# Fitting a minibinder to tRNA (guanine-N(7)-)-methyltransferase

The target is tRNA (guanine-N(7)-)-methyltransferase from Mycoplasmatota.

Target sequence: MRLRNNKNAKLELESCENVIKNFPFKVEKNSTLEIGMGKGQMLIELAQKNPQKIFVGIEKYPTVALIAAKKAKKLELNNFFIIVDDVENALDFFEGTFDLIWLTFSDPWPKKRHYKRRLTYEKFLKIYSKILSENGLIKLKTDNDDFFQWTLESLEKNGLNIINKTSDLEKSEFAKDNVKTSYEQKFVSLGKNINFVEFSFKK

Starting binder sequence: SESERLIAEMRRLQEVVRNERAYQLLSVAIVRLRQLVLKGLSPAKIRRIQAKVRALIVQVRAQMRRDRAARQ

Predicted structure:
């Protein structure tokens, strides 16, 4: 059943207006990218609130991406686009650069042998450096404390500029501009903290 | 094609428009029209979007005239 559902999702995605199929995608000024957007809950809300800005989400799982695509169609979004592919291929996706990249609740890969899969590992930071504009920002939030600490160390080791960070996003000055997912809302309702970091390549 | 002509017209407006919101809305329209053409969507859907783009262009040109008059 899962393999058949994935095949059906791939076919349905081919006709979705918000799904990008022709590459490279030309990136406009003031565009935002989310890597691992899931069902698109955060990015879709940002697109609704900011109809003059362009939002692109990468999601590698077709069944999950289809949920976002169907919602975008229902809401008639003109400024939200989906790439159904792995971020490892991102150097082939874009002509131009984003002013903002979001990394939201990415897999923490808790076993040391898997740390190279973390989206803040150096090979991914290299990818981001080529698709982020000179003054662009990367924002990350995670519920995993060990992954967050490792991420801060990875950013410093690779010479990135940490602009803002907090181990408690909800109680920080960044909370009022934060768009929460339902996962995030549930996690916070249990009294648990969300970690946040904002960083760039600018020296 | 008509879509290519409209995209080129919007790019030319972006070169001279001073209003940031107008510039940004032109960018959204360009991306949307380009993606719809590349997807090969129905002619009826494309014509509907082209009409909205033409209305946007009219609105942007009117704003530019108001801005010019305000400077004089």
């Amino acid at each position: 059943m899962r393999l058949r559902n994935n095949k059906n999702a791939k076919l349905e995605l081919e006709s979705c207006e918000n799904v990008i199929k022709n590459f490279p995608f030309k990136v406009e000024k003031n565009s935002t990218l989310e890597i691992g957007m899931g069902k698109g809950q955060m990015l879709i809300e940002l697109a609704q609130k900011n109809p003059q800005k362009i939002f692109v989400g990468i999601e590698k799982y077709p069944t999950v991406a289809l949920i976002a695509a169907k919602k975008a169609k229902k809401l008639e979004l003109n400024n939200f686009f989906i790439i159904v592919d792995d971020v490892e291929n991102a150097l082939d996706f874009f002509e131009g650069t984003f002013d903002l990249i979001w990394l939201t609740f990415s897999d923490p890969w808790p076993k040391k042998r898997h740390y190279k899969r973390r989206l803040t590992y150096e090979k991914f930071l290299k990818i981001y450096s080529k698709i982020l504009s000179e003054n662009g920002l990367i924002k990350l939030k995670t519920d995993n404390d060990d992954f967050f600490q490792w991420t801060l160390e990875s950013l410093e080791k690779n010479g990135l500029n940490i602009i803002n960070k907090t181990s408690d996003l909800e109680k920080s000055e960044f909370a009022k501009d934060n768009v929460k997912t339902s996962y995030e809302q549930k996690f916070v309702s249990l009294g648990k903290n969300i970690n946040f970091v904002e960083f760039s390549f600018k020296k | 094609s008509e879509s290519e002509r409209l995209i080129a017209e919007m790019r030319r407006l972006q070169e001279v428009v001073r209003n940031e919101r107008a510039y940004q809305l032109l960018s959204v329209a360009i991306v949307r029209l380009r993606q719809l053409v590349l997807k090969g969507l129905s002619p009826a859907k494309i014509r509907r979007i082209q009409a909205k783009v033409r209305a946007l262009i009219v609105q942007v040109r009117a704003q530019m005239r108001r801005d010019r008059a305000a400077r004089q």

Nothing here is measured at the bench: all structures and effects on binding are a model's predictions.

## Step 1: R32N and L36Y

Problem: What do R32N and L36Y, both in helix 2, do to the starting binder?

Solution: The predicted effect is positive, and both are carried forward. Like the arginine before it, N32 rests against target N78, and its short amide hydrogen-bonds to that residue's backbone. Y36 keeps leucine's packing against target E17 and adds a hydrogen bond that a leucine side chain cannot make. Either mutation could account for the gain.

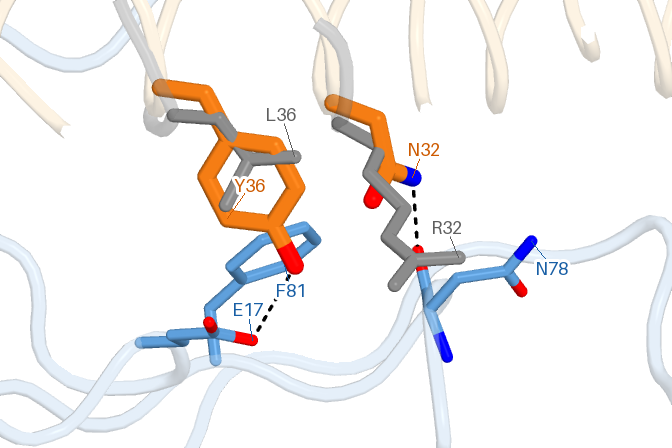
R32N and L36Y, with old side chains in gray, new ones in orange, and target E17, N78 and F81 in blue. Only one of the repeated predictions is pictured each time, with dashes for its possible hydrogen bonds; the description keeps to bonds found in a majority of the models.

## Step 2: R21K and N32Q

Problem: Do two conservative mutations in helix 2, R21K and N32Q, make a difference?

Solution: The prediction is about level, so neither is kept. Binder K21 loses arginine's hydrogen bond to target Q52, while Q32 still lies against target N78 but gives up the backbone bond. Neither bond appears essential.

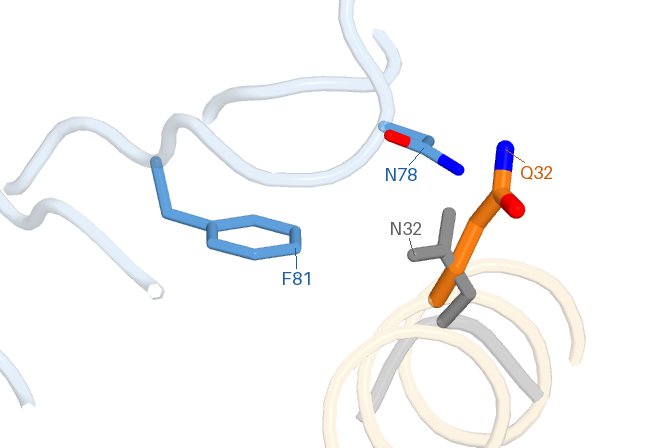
N32Q beside target N78 and F81.

## Step 3: R11A

Problem: What happens when R11A shortens a side chain in helix 1?

Solution: The variant comes out far behind in the prediction and is dropped. Binder R11 forms a salt bridge with target E28, for which alanine has neither the charge nor the reach. The mutated binder cannot be placed reliably on the target, suggesting that this bridge is an anchor.

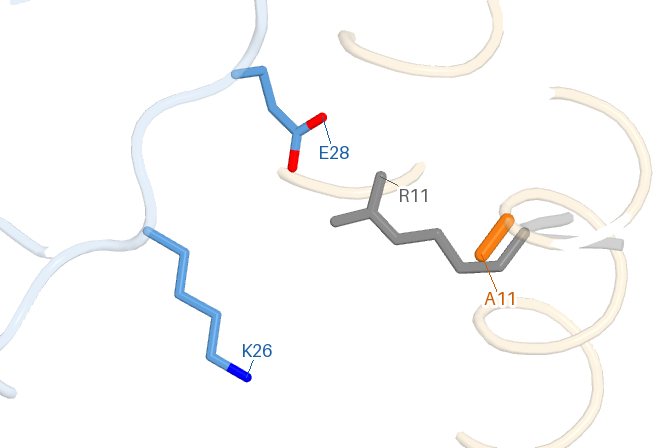
R11A with target K26 and E28.

## Step 4: K39N

Problem: How does K39N, trading a charge for an amide late in helix 2, fare?

Solution: The predicted effect is strongly positive, making this the best design so far. Lysine hydrogen-bonds to the backbone of target C16, E17 and V19; asparagine keeps the bonds to E17 and V19. Binder L41 also settles against target E17, though N32 loses its backbone bond to target N78. A compact, neutral amide may fit this target loop more comfortably, but the contacts alone do not explain so large a gain.

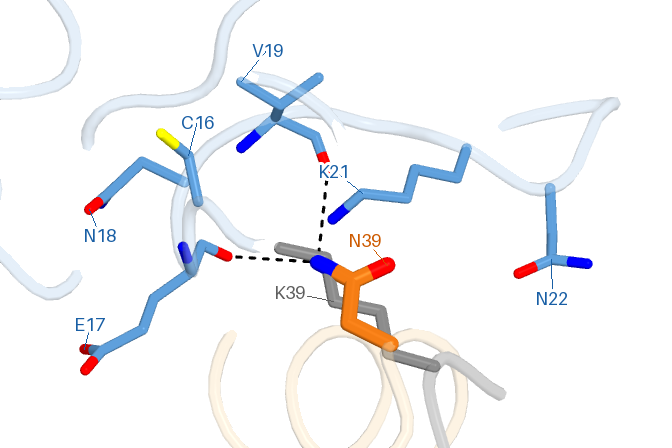
K39N among target C16, E17, V19 and N22.

## Step 5: V31M

Problem: What follows when V31M lengthens a hydrophobic side chain in the middle of helix 2?

Solution: The design falls far behind in the prediction, and valine stays. Binder V31 nestles among target F25, E28, I54 and F81, a largely hydrophobic patch. Methionine yields no dependable pose, perhaps because the space suits only a short side chain.

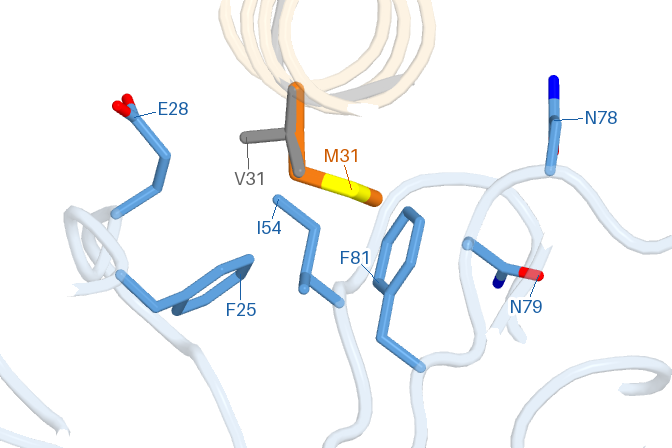
V31M laid onto the earlier design's pose, with target F25, E28, I54 and F81.

## Step 6: S27F and V28F

Problem: How does the binder respond to neighbouring aromatic rings in helix 2, S27F and V28F?

Solution: The predicted effect is strongly negative, and both are discarded. Binder S27 hydrogen-bonds to target E28, and binder V28 fits against target Q52, I54, N78 and N79. The variant has no trustworthy placement. Loss of the serine hydroxyl and crowding by either ring are plausible causes that this step cannot separate.

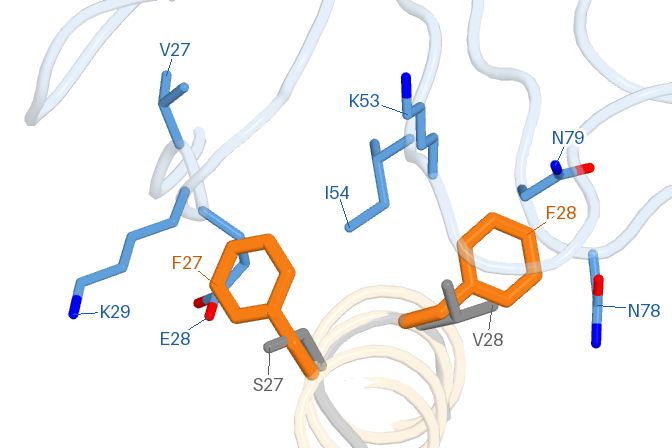
S27F and V28F laid onto the earlier design's pose, near target E28, I54, N78 and N79.

## Step 7: E20M and K45M

Problem: What if E20M in helix 2 and K45M in helix 3 replace two charges with methionine?

Solution: This pair comes out far behind in the prediction and is not kept. Binder E20 only grazes target N30, whereas K45 forms a salt bridge with target E17 while sitting near the like charge of target K73. The model finds no convincing pose for the variant. Losing the bridge may hurt, but E20M could also contribute.

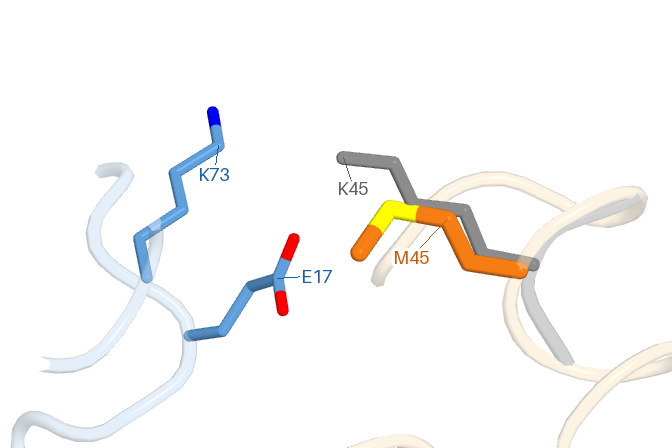
K45M laid onto the earlier design's pose, with target E17 and K73.

## Step 8: V31F

Problem: How does an aromatic ring in the middle of helix 2, V31F, compare with valine?

Solution: Its predicted effect is negative by a wide margin, so V31 remains. Valine's neighbours, target F25 and F81, might seem natural partners for a ring, yet no reliable pose emerges. As with methionine, hydrophobic character apparently cannot make up for excess size.

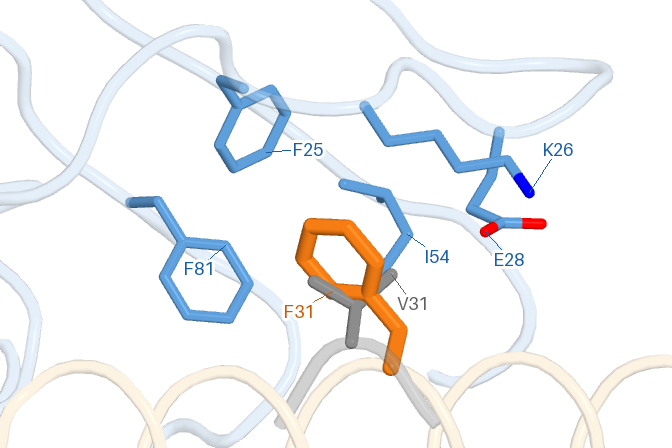
V31F with target F25, E28, I54 and F81.

## Step 9: R21P and N39S

Problem: Where do R21P and N39S, near opposite ends of helix 2, leave the design?

Solution: It comes out behind in the prediction, and neither is retained. Binder R21 only brushes target P51 and Q52, and proline makes no lasting contact. S39 loses asparagine's bonds to the backbone of target E17 and V19 and merely skims target K21. Serine may be too short, though proline could also disturb the helix.

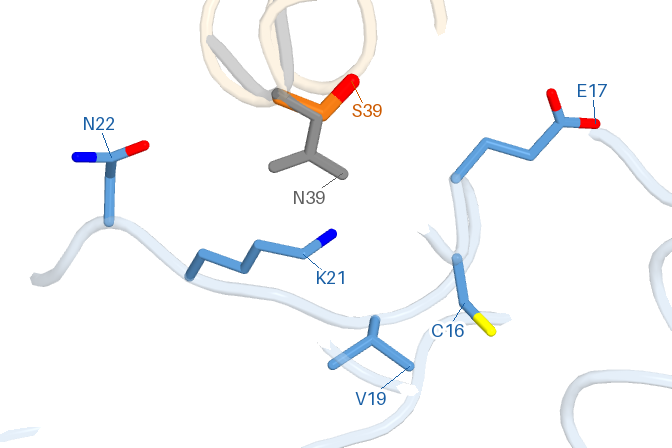
N39S near target E17, V19, K21 and N22.

## Step 10: V31Y and N39R

Problem: What comes of enlarging two helix 2 residues with V31Y and N39R?

Solution: A large negative effect is predicted, and the best design so far stands. With no credible pose, neither valine's packing around target I54 and F81 nor asparagine's backbone bonds have an identifiable replacement. Tyrosine fits the pattern of oversized residues at binder position 31, but arginine's share is unknown.

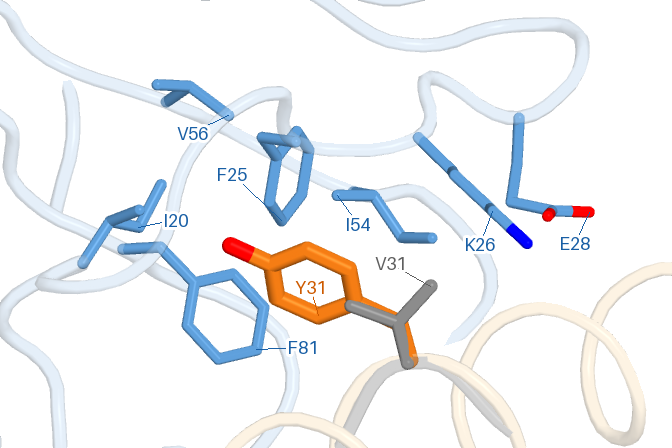
V31Y laid onto the earlier design's pose, among target F25, E28, I54 and F81.

## Step 11: E20R

Problem: Does reversing a charge early in helix 2, with E20R, matter?

Solution: The variant lands far behind in the prediction and is set aside. Binder E20 scarcely reaches target N30, and R20 has no stable target partner, yet the binder adopts a different pose. Direct contacts do not explain this. The glutamate might help through overall charge or by stabilizing the start of its helix.

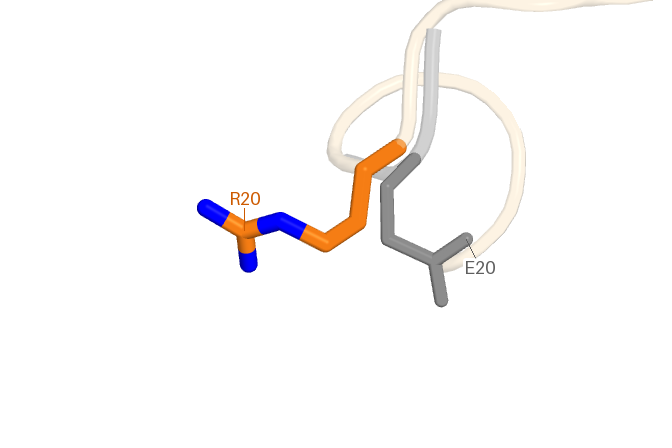
E20R, with the old binder laid onto the new pose and no target residue near enough to draw.

## Step 12: R21Q and K45Q

Problem: What do two glutamines, R21Q in helix 2 and K45Q in helix 3, bring?

Solution: The predicted effect is negative, so both are left out. Binder Q21 loses arginine's faint contact with target P51 and Q52. Neutral Q45 hardly meets target E17 and cannot form lysine's salt bridge. The lost bridge is the likelier cause, consistent with step 7, although neither step isolates it.

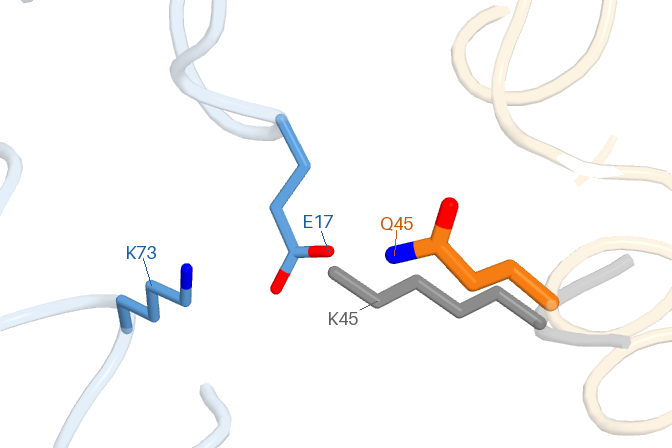
K45Q beside target E17 and K73.

## Step 13: Q24G

Problem: What happens when Q24G removes a side chain from helix 2?

Solution: The variant comes out ahead in the prediction and becomes the best design so far. Glutamine lies against target Q52, which glycine only just reaches. Binder R21 now packs against Q52, Y23 meets target K29, and N32 regains its bond to the backbone of target N78. In exchange, binder Q35 loses its packing with target F81, while Y36 loses its packing and N39 its backbone bond with target E17. Removing bulk may let the helix settle differently, outweighing glycine's usual cost to helix stability.

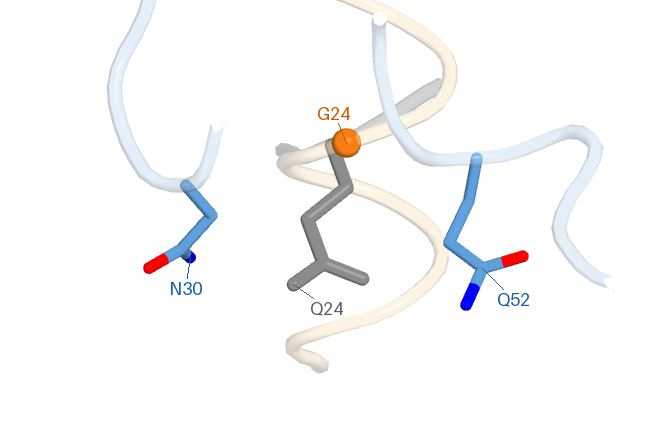
Q24G with target N30 and Q52.

## Step 14: R21D and N32H

Problem: How do R21D and N32H, an acid and a ring in helix 2, affect the design?

Solution: It comes out roughly even in the prediction, and neither is adopted. Binder D21 gives up arginine's hydrogen bond and packing with target Q52. H32 stays against target N78 without the backbone bond. Packing gained elsewhere, including binder Q35 against target F81, may compensate.

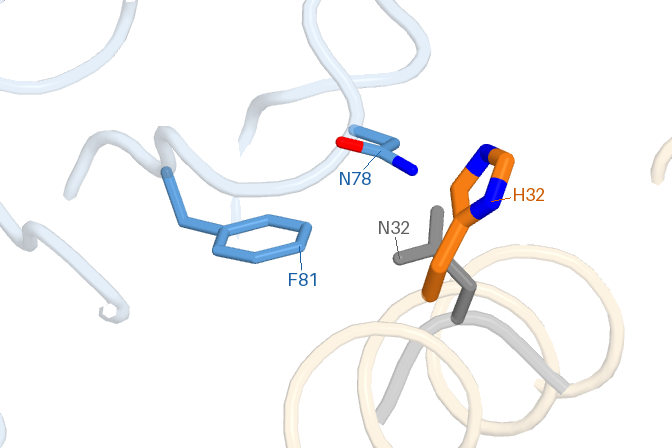
N32H next to target N78 and F81.

## Step 15: R21D

Problem: What does R21D do on its own?

Solution: The predicted effect is about neutral, and R21 stays. Aspartate trades arginine's hydrogen bond and packing with target Q52 for a glancing contact. Since even a charge reversal is tolerated, those interactions seem to contribute little.

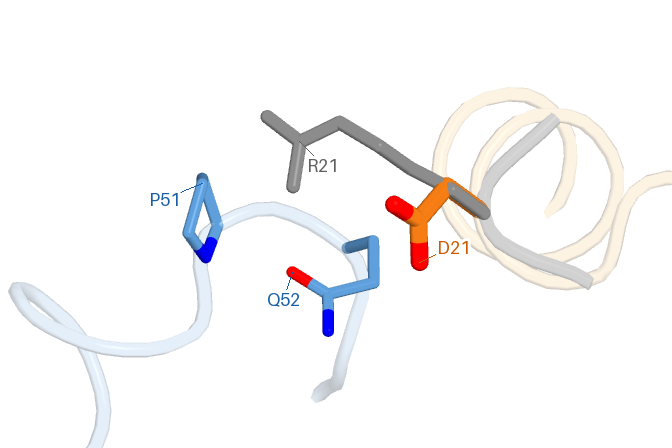
R21D near target P51 and Q52.

## What the predictions favor

The best design overall comes from step 13 and carries Q24G, R32N, L36Y and K39N. It comes out far ahead of the start in the prediction, with a confidently modelled interface.

Final binder sequence: SESERLIAEMRRLQEVVRNERAYGLLSVAIVNLRQYVLNGLSPAKIRRIQAKVRALIVQVRAQMRRDRAARQ

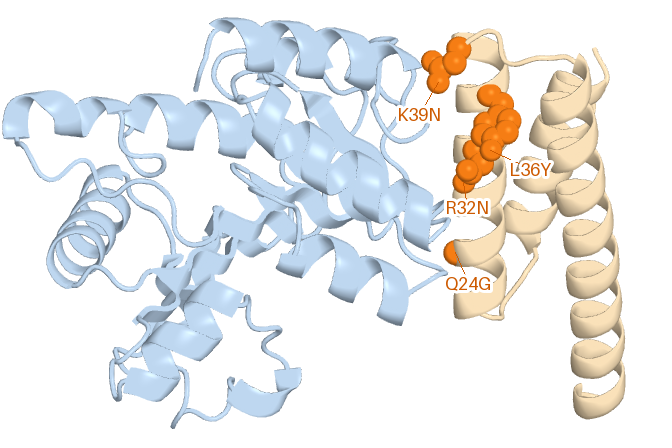
The whole final complex, with the target in pale blue, the binder in pale orange and the side chains that differ from the start as orange spheres.

The predictions favor a binder whose helix 2 presents compact side chains at the centre of the interface. V31 fits against target F25, I54 and F81, V28 covers target Q52, I54, N78 and N79, and S27 offers a hydroxyl to target E28. Positive residues on the flanking helices meet the target's acids: binder R11 pairs with E28 and, on less direct evidence of its importance, binder K45 pairs with E17.

Around that centre, the predictions favor glycine over glutamine at binder position 24 and asparagine over lysine at 39, where the amide ends up hydrogen-bonded to target N22. Binder N32 and Y36 are supported only as a pair, and Y36 keeps no steady contact in the final model. Position 32 appears to accept glutamine or histidine, and position 21 lysine or aspartate.

The changes to avoid, according to the predictions, are a larger residue at binder position 31, paired aromatic rings at 27 and 28, removal of either salt bridge, and charge reversal at E20, even though that binder residue hardly touches the target.